Researcher: The target is a GH25 family lysozyme from Lactococcus lactis: VPSDFVFIKATEGTKYINPTWREQADQVTQANKLLGFYHFASTGNPIAEADFFISVVKDYIGKAVLVLDFEAGAINAWGNIGARQFLNRVKEKTGINPMIYMSAEVTR

The starting minibinder is: RRRLRLRRRRMVLSRGRNGRPVMVPADDPEAEAAAREILDPDAPAEADPLTARFLRAAGIPVGPEPTVVSFDVADDDD

Co-folded model of the target and the binder:
Amino acid sequence: VPSDFVFIKATEGTKYINPTWREQADQVTQANKLLGFYHFASTGNPIAEADFFISVVKDYIGKAVLVLDFEAGAINAWGNIGARQFLNRVKEKTGINPMIYMSAEVTR
Amino acid sequence: RRRLRLRRRRMVLSRGRNGRPVMVPADDPEAEAAAREILDPDAPAEADPLTARFLRAAGIPVGPEPTVVSFDVADDDD
């Protein structure tokens, strides 16, 4: 495929959905670009956040790269264990081994 | 009328011990070390076939050496 990657914010926490995520995904697809979705980790249950992320982007499973955006307060709340729980849950439910994005900026 | 707004991000793409692709900001080498500690040492060494295919199609090398890449990101605050 000759196109660049575009990573789209899909979800955050267990309740937030980027209101334009589907329109963005349609535009990326129409531009013949490679598609990825990321979940912005919050301070909730990592398994619940993974299930929520999957539920929102389910029509794109197998058609997009999946990413955990693990930074800021989630690092303190989840630690390494919580991050692994999210990643393993997504792999278990989708068969896709997600990528992880991290930043060391823990305060702002 | 809506336009797709993209923010270009420079990242270091590398592989942890289990082969999981890791992305960190290009100017944040401490994030790479932290990301490697999250990776399960007993997890499969293979990258996900879909992810590997997409990275290869984008011309992004998937090997043991870190590579600086640029990704476009579409956020919710555009």

Modeller: Every structure and outcome discussed here is a computational prediction rather than a measurement.

Researcher: The first step mutates the binder with Asp40Trp/Asp76Gln. Asp40, in helix 1, grazes target Arg84. Loop residue Asp76 contacts target Asn18, salt-bridges Lys9 and hydrogen-bonds Tyr16.

Modeller: The pair is predicted to be severely damaging, with no reliable placement on the target. Glutamine cannot keep the salt bridge, but the bulky tryptophan could also be responsible.

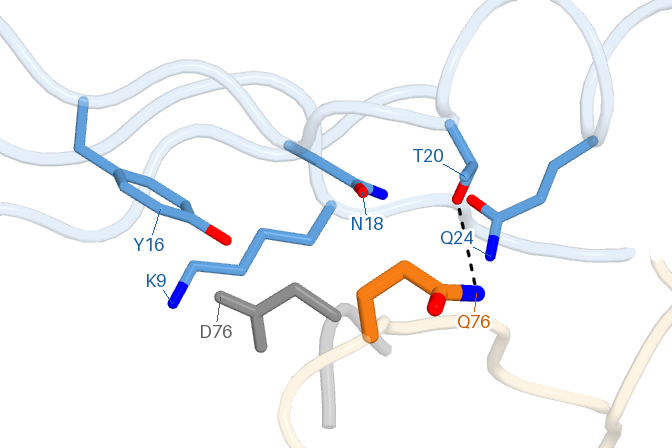
Asp76Gln, with the old side chain gray, the new one orange, and target residues including Lys9, Tyr16 and Asn18 blue. Only one of the repeated predictions is pictured each time, with dashes for its possible hydrogen bonds; the text counts only contacts that most of the models share.

Researcher: What about Asp42Leu, at a loop position with no consistent target contact?

Modeller: It comes out ahead in the prediction and becomes the reference. Leu42 and neighboring Pro41 now lie against target Arg84, although binder residues 20 and 21 lose contacts. Leucine plausibly suits the hydrocarbon stem of that arginine.

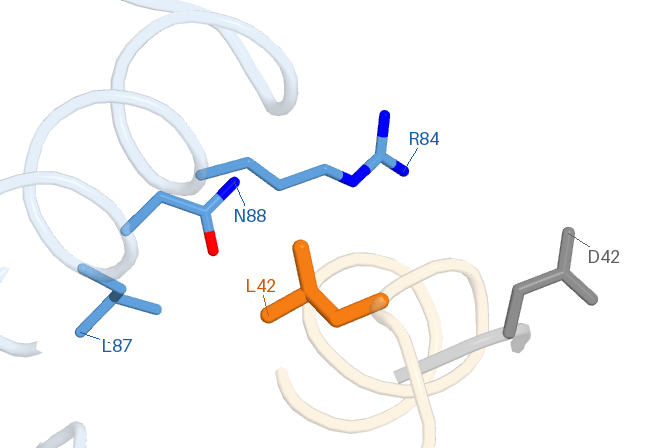
Asp42Leu near target Arg84, Leu87 and Asn88, with the old binder laid onto the new pose.

Researcher: Next is Ala74Leu/Asp78Ser. Ala74, in strand 3, pairs its backbone with target Phe7 and Lys9 and touches Ile8. Terminal Asp78 is free.

Modeller: This is predicted to impair binding. Leu74 keeps the pairing and adds target Val6 and Gln24, but binder Arg2 loses its backbone hydrogen bond to target Gln27. Leucine may crowd the site, though serine's role is unresolved.

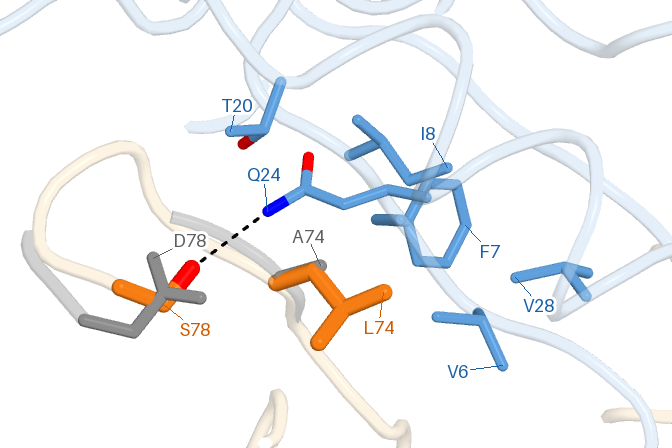
Ala74Leu/Asp78Ser, with target residues including Val6, Ile8 and Gln24.

Researcher: And Met11Pro/Glu37Asp? Met11, in strand 1, rests on target Tyr101, while Glu37, in helix 1, hydrogen-bonds target Arg84 through its backbone.

Modeller: The combination is computed to be unfavorable. Asp37 keeps that bond, but Pro11 leaves Tyr101, and binder Arg2 and Leu4 lose contacts with target Gln27. Proline, which lacks a backbone amide hydrogen and disrupts strands, is the likelier cause.

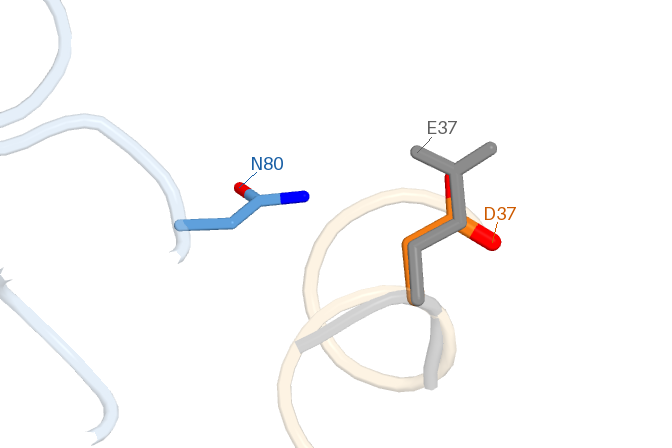
Glu37Asp beside target Asn80.

Researcher: Consider Arg2Asn/Glu37Tyr. Both old residues make backbone hydrogen bonds, Arg2 from its loop to target Gln27, and Glu37 to target Arg84.

Modeller: That design is expected to be a far weaker binder. It has no dependable bound arrangement, so contacts cannot show which mutation is responsible.

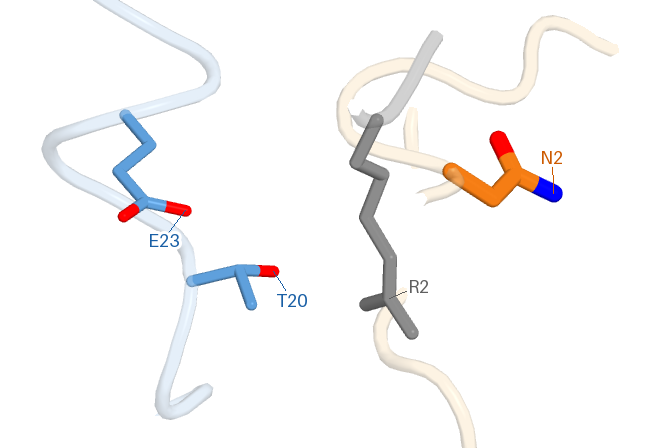
Arg2Asn near target Thr20 and Glu23.

Researcher: Arg56Glu reverses a charge in helix 2, where the arginine stays clear of the target.

Modeller: It is predicted to be tolerated, leaving the reference unchanged. Glutamate also stays clear, so charge here seems to matter little.

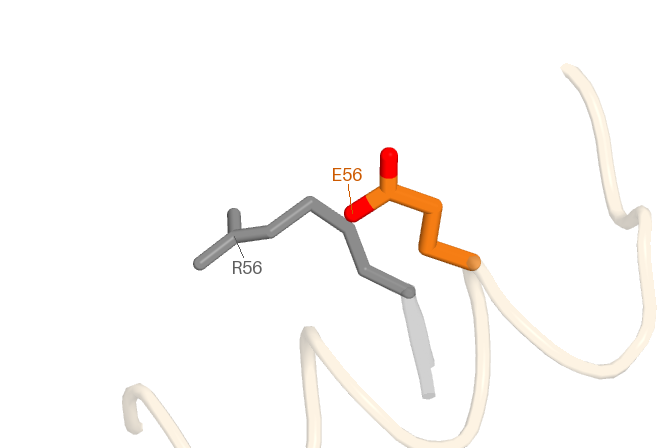
Arg56Glu, with no target residue close enough to draw.

Researcher: How about Pro21Tyr/Val68Glu? Pro21, in strand 2, touches target Met99. Val68, in strand 3, has no regular partner on the target.

Modeller: Together they are predicted to improve binding, and both enter the reference. Tyr21 keeps Met99 and restores a backbone hydrogen bond with target Ile100, while Glu68 remains unengaged. Binder Phe54 shifts from target Phe7 and Met99 toward Lys63 and Ala64. Replacing proline probably helps strand pairing, although neither mutation appears alone.

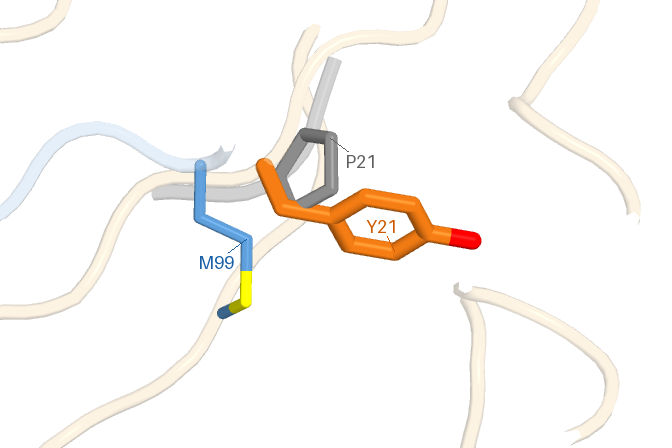
Pro21Tyr beside target Met99.

Researcher: Now Glu37Asp/Phe71Ile. Glu37 has its backbone bond to target Arg84, and Phe71, in strand 3, covers target Ser3, Phe5 and Phe7.

Modeller: The prediction is essentially level, and the reference stays. Asp37 keeps the bond. Ile71 retains only Phe7, and binder Asp72 loses its pairing with target Phe5, but binder Leu55 reaches Phe5, perhaps compensating. This also strengthens the suspicion of Met11Pro earlier.

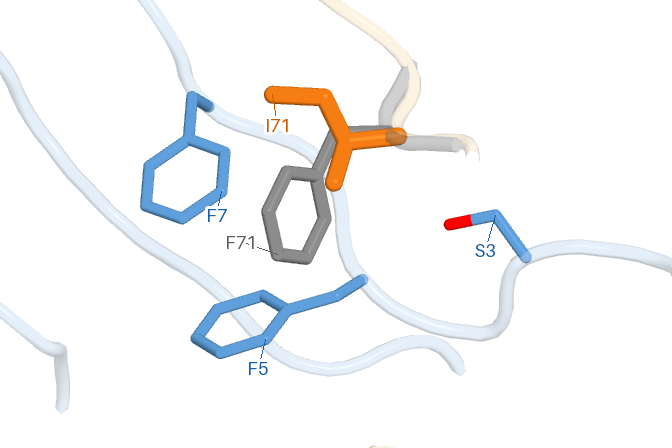
Phe71Ile with target Ser3, Phe5 and Phe7.

Researcher: Leu6Met/Pro41Glu alters two loop residues, Leu6 against target Val6 and Pro41 against target Arg84.

Modeller: It comes out behind in the prediction. Met6 still touches Val6, and Glu41 even adds a salt bridge to Arg84, so the contacts don't explain the decline. Losing proline's rigidity is one possibility.

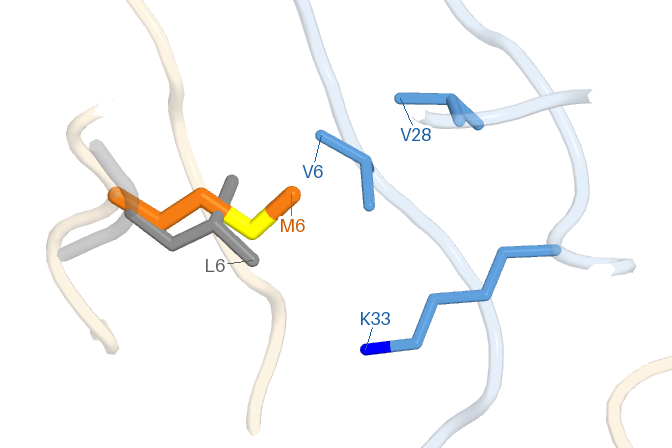
Leu6Met near target Val6, Val28 and Lys33.

Researcher: And Leu6Met/Val24Glu? Leu6 meets target Val6, while Val24, in strand 2, just brushes target Tyr101 and Met102.

Modeller: Binding is predicted to be greatly impaired, though both positions keep their contacts. Since this step and the previous one share Leu6Met, the steeper fall points toward Val24Glu. Glutamate may favor the strand less than valine does, or sit poorly near nonpolar groups.

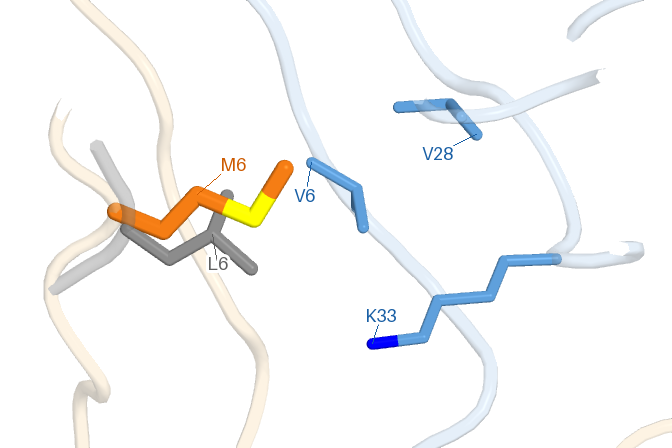
Leu6Met with target Val6, Val28 and Lys33.

Researcher: Take Pro25Asp/Phe71Asn. Pro25, in strand 2, lies against target Tyr101 and Ser103, and Phe71 against target Ser3, Phe5 and Phe7.

Modeller: This is computed to be strongly unfavorable. Asp25 hydrogen-bonds Tyr101 but leaves Ser103, Asn71 keeps only Phe7, and binder Met23 and Thr51 lose target Met99. Isoleucine at 71 shed the same contacts with little predicted effect, so the cost may come from polarity there, from Asp25, or both.

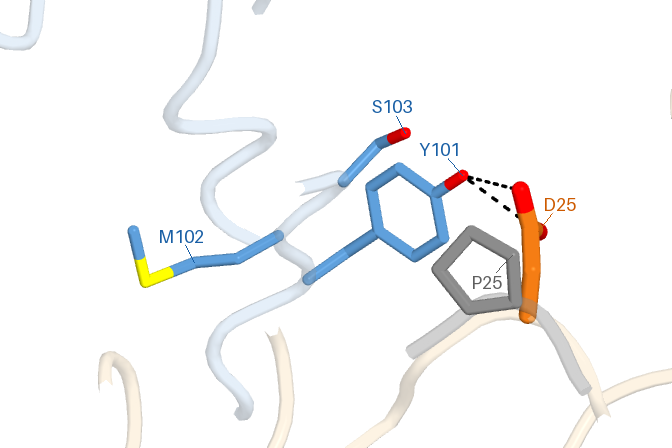
Pro25Asp beside target Tyr101, Met102 and Ser103.

Researcher: In strand 1 comes Arg8Lys/Arg9Val. Arg8 touches target Pro2, and Arg9 has no lasting contact in this reference.

Modeller: Predicted binding hardly changes, so neither is carried forward. Both new side chains stay off the target, suggesting that the Pro2 contact contributes little.

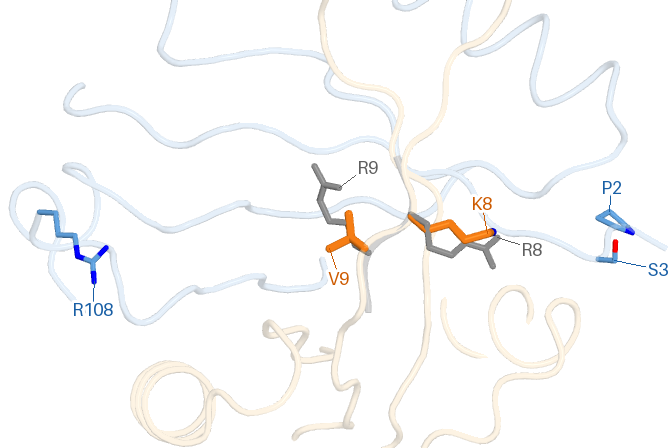
Arg8Lys/Arg9Val near target Pro2, Ser3 and Arg108.

Researcher: What happens with Arg20Phe/Leu55Glu? Arg20, in strand 2, skims target Asn97, and Leu55, in helix 2, skims target Phe5.

Modeller: A weaker binder is expected. Phe20 meets target Pro98, but Glu55 leaves Phe5. Despite gains elsewhere, binder Met23 and Thr51 lose target Met99, and Thr51 also loses Val65. A charge beside this hydrophobic patch may unsettle it, though Phe20 could contribute.

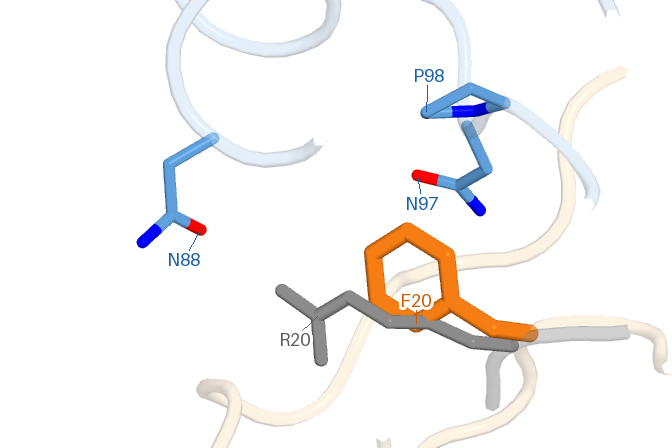
Arg20Phe near target Asn88, Asn97 and Pro98.

Researcher: Val12Ile/Ala43Pro changes a strand 1 residue and a loop residue, neither engaging the target.

Modeller: The pair is predicted to be advantageous and becomes the reference. Neither new residue engages it either. Elsewhere, binder Arg2 gains target Thr20, and binder Ser70 loses a hydrogen bond to target Ser3. The contacts offer no clear explanation, but better internal packing or a stiffer loop might help.

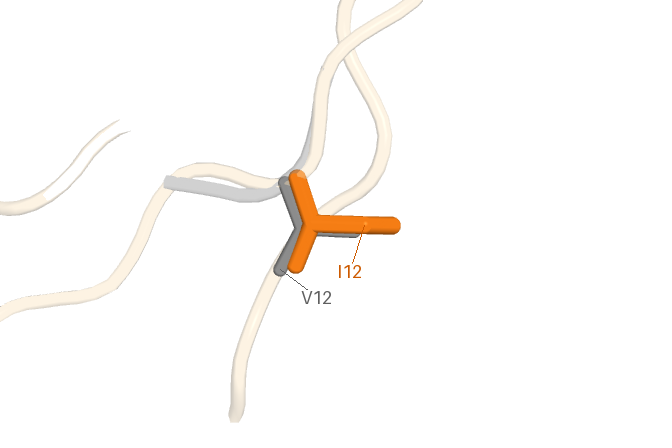
Val12Ile, with no target residue within drawing range.

Researcher: And Arg1Met? This terminal arginine hydrogen-bonds target Gln30.

Modeller: The mutation comes out behind in the prediction. Methionine cannot donate that hydrogen bond and finds no replacement contact, which probably explains the loss.

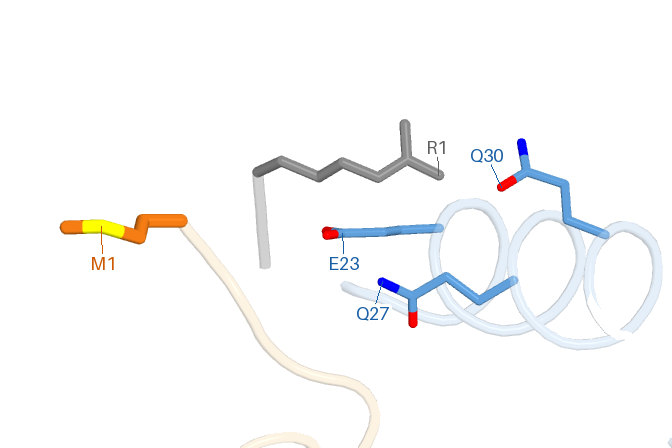
Arg1Met near target Glu23, Gln27 and Gln30.

Researcher: What of Arg17Lys, at a loop position away from the target?

Modeller: It is computed to be neutral and is not kept. Lysine preserves the charge and likewise makes no contact. Binder Met23 loses target Tyr101, apparently at little cost.

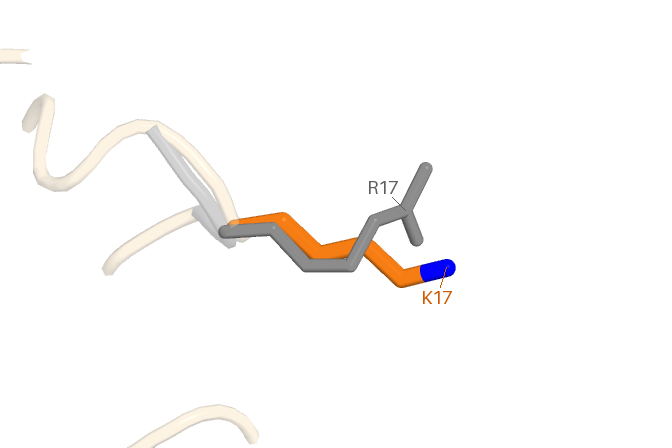
Arg17Lys, with no target residue near enough to show.

Researcher: Which design is best overall?

Modeller: The one combining Val12Ile/Pro21Tyr/Asp42Leu/Ala43Pro/Val68Glu comes out far ahead of the start, with a confidently predicted interface: RRRLRLRRRRMILSRGRNGRYVMVPADDPEAEAAAREILDPLPPAEADPLTARFLRAAGIPVGPEPTEVSFDVADDDD

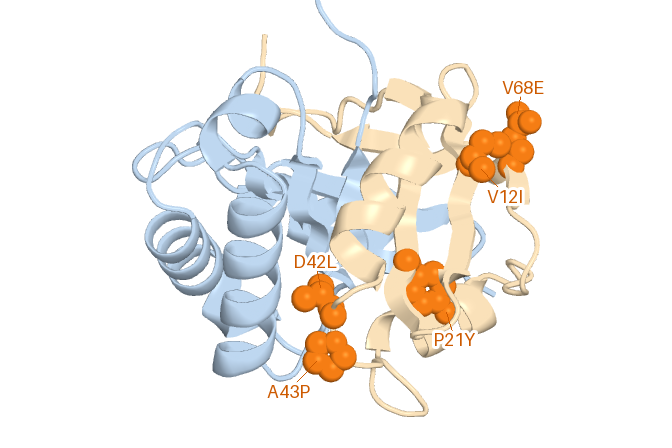
The final complex, with the target pale blue, the binder pale orange, and side chains that differ from the start as orange spheres.

Researcher: What does this target want from a binder?

Modeller: The predictions favor backbone pairing along two target strands: binder Tyr21 and Met23 with target Ile100 and Met102, and binder Asp72 and Ala74 with target Phe5, Phe7 and Lys9. Hydrophobic side chains fill in around them, with binder Met23 on target Phe7, Val67, Met99 and Tyr101, Ile38 on target Phe70, Ile100 and Met102, and Phe54 and Phe71 on target Phe5.

At the edges, they favor leucine at binder position 42 against target Arg84 and arginine at position 1 for target Gln30. Binder Asp76 supplies an acid for target Lys9.

More tentatively, because these mutations came in pairs, the predictions favor keeping binder position 74 small and avoiding proline at 11 and 21, bulky aromatics at 37 and 40, and charged or polar replacements at 24, 25, 55 and 71. An added salt bridge or hydrogen bond does not by itself ensure stronger predicted binding.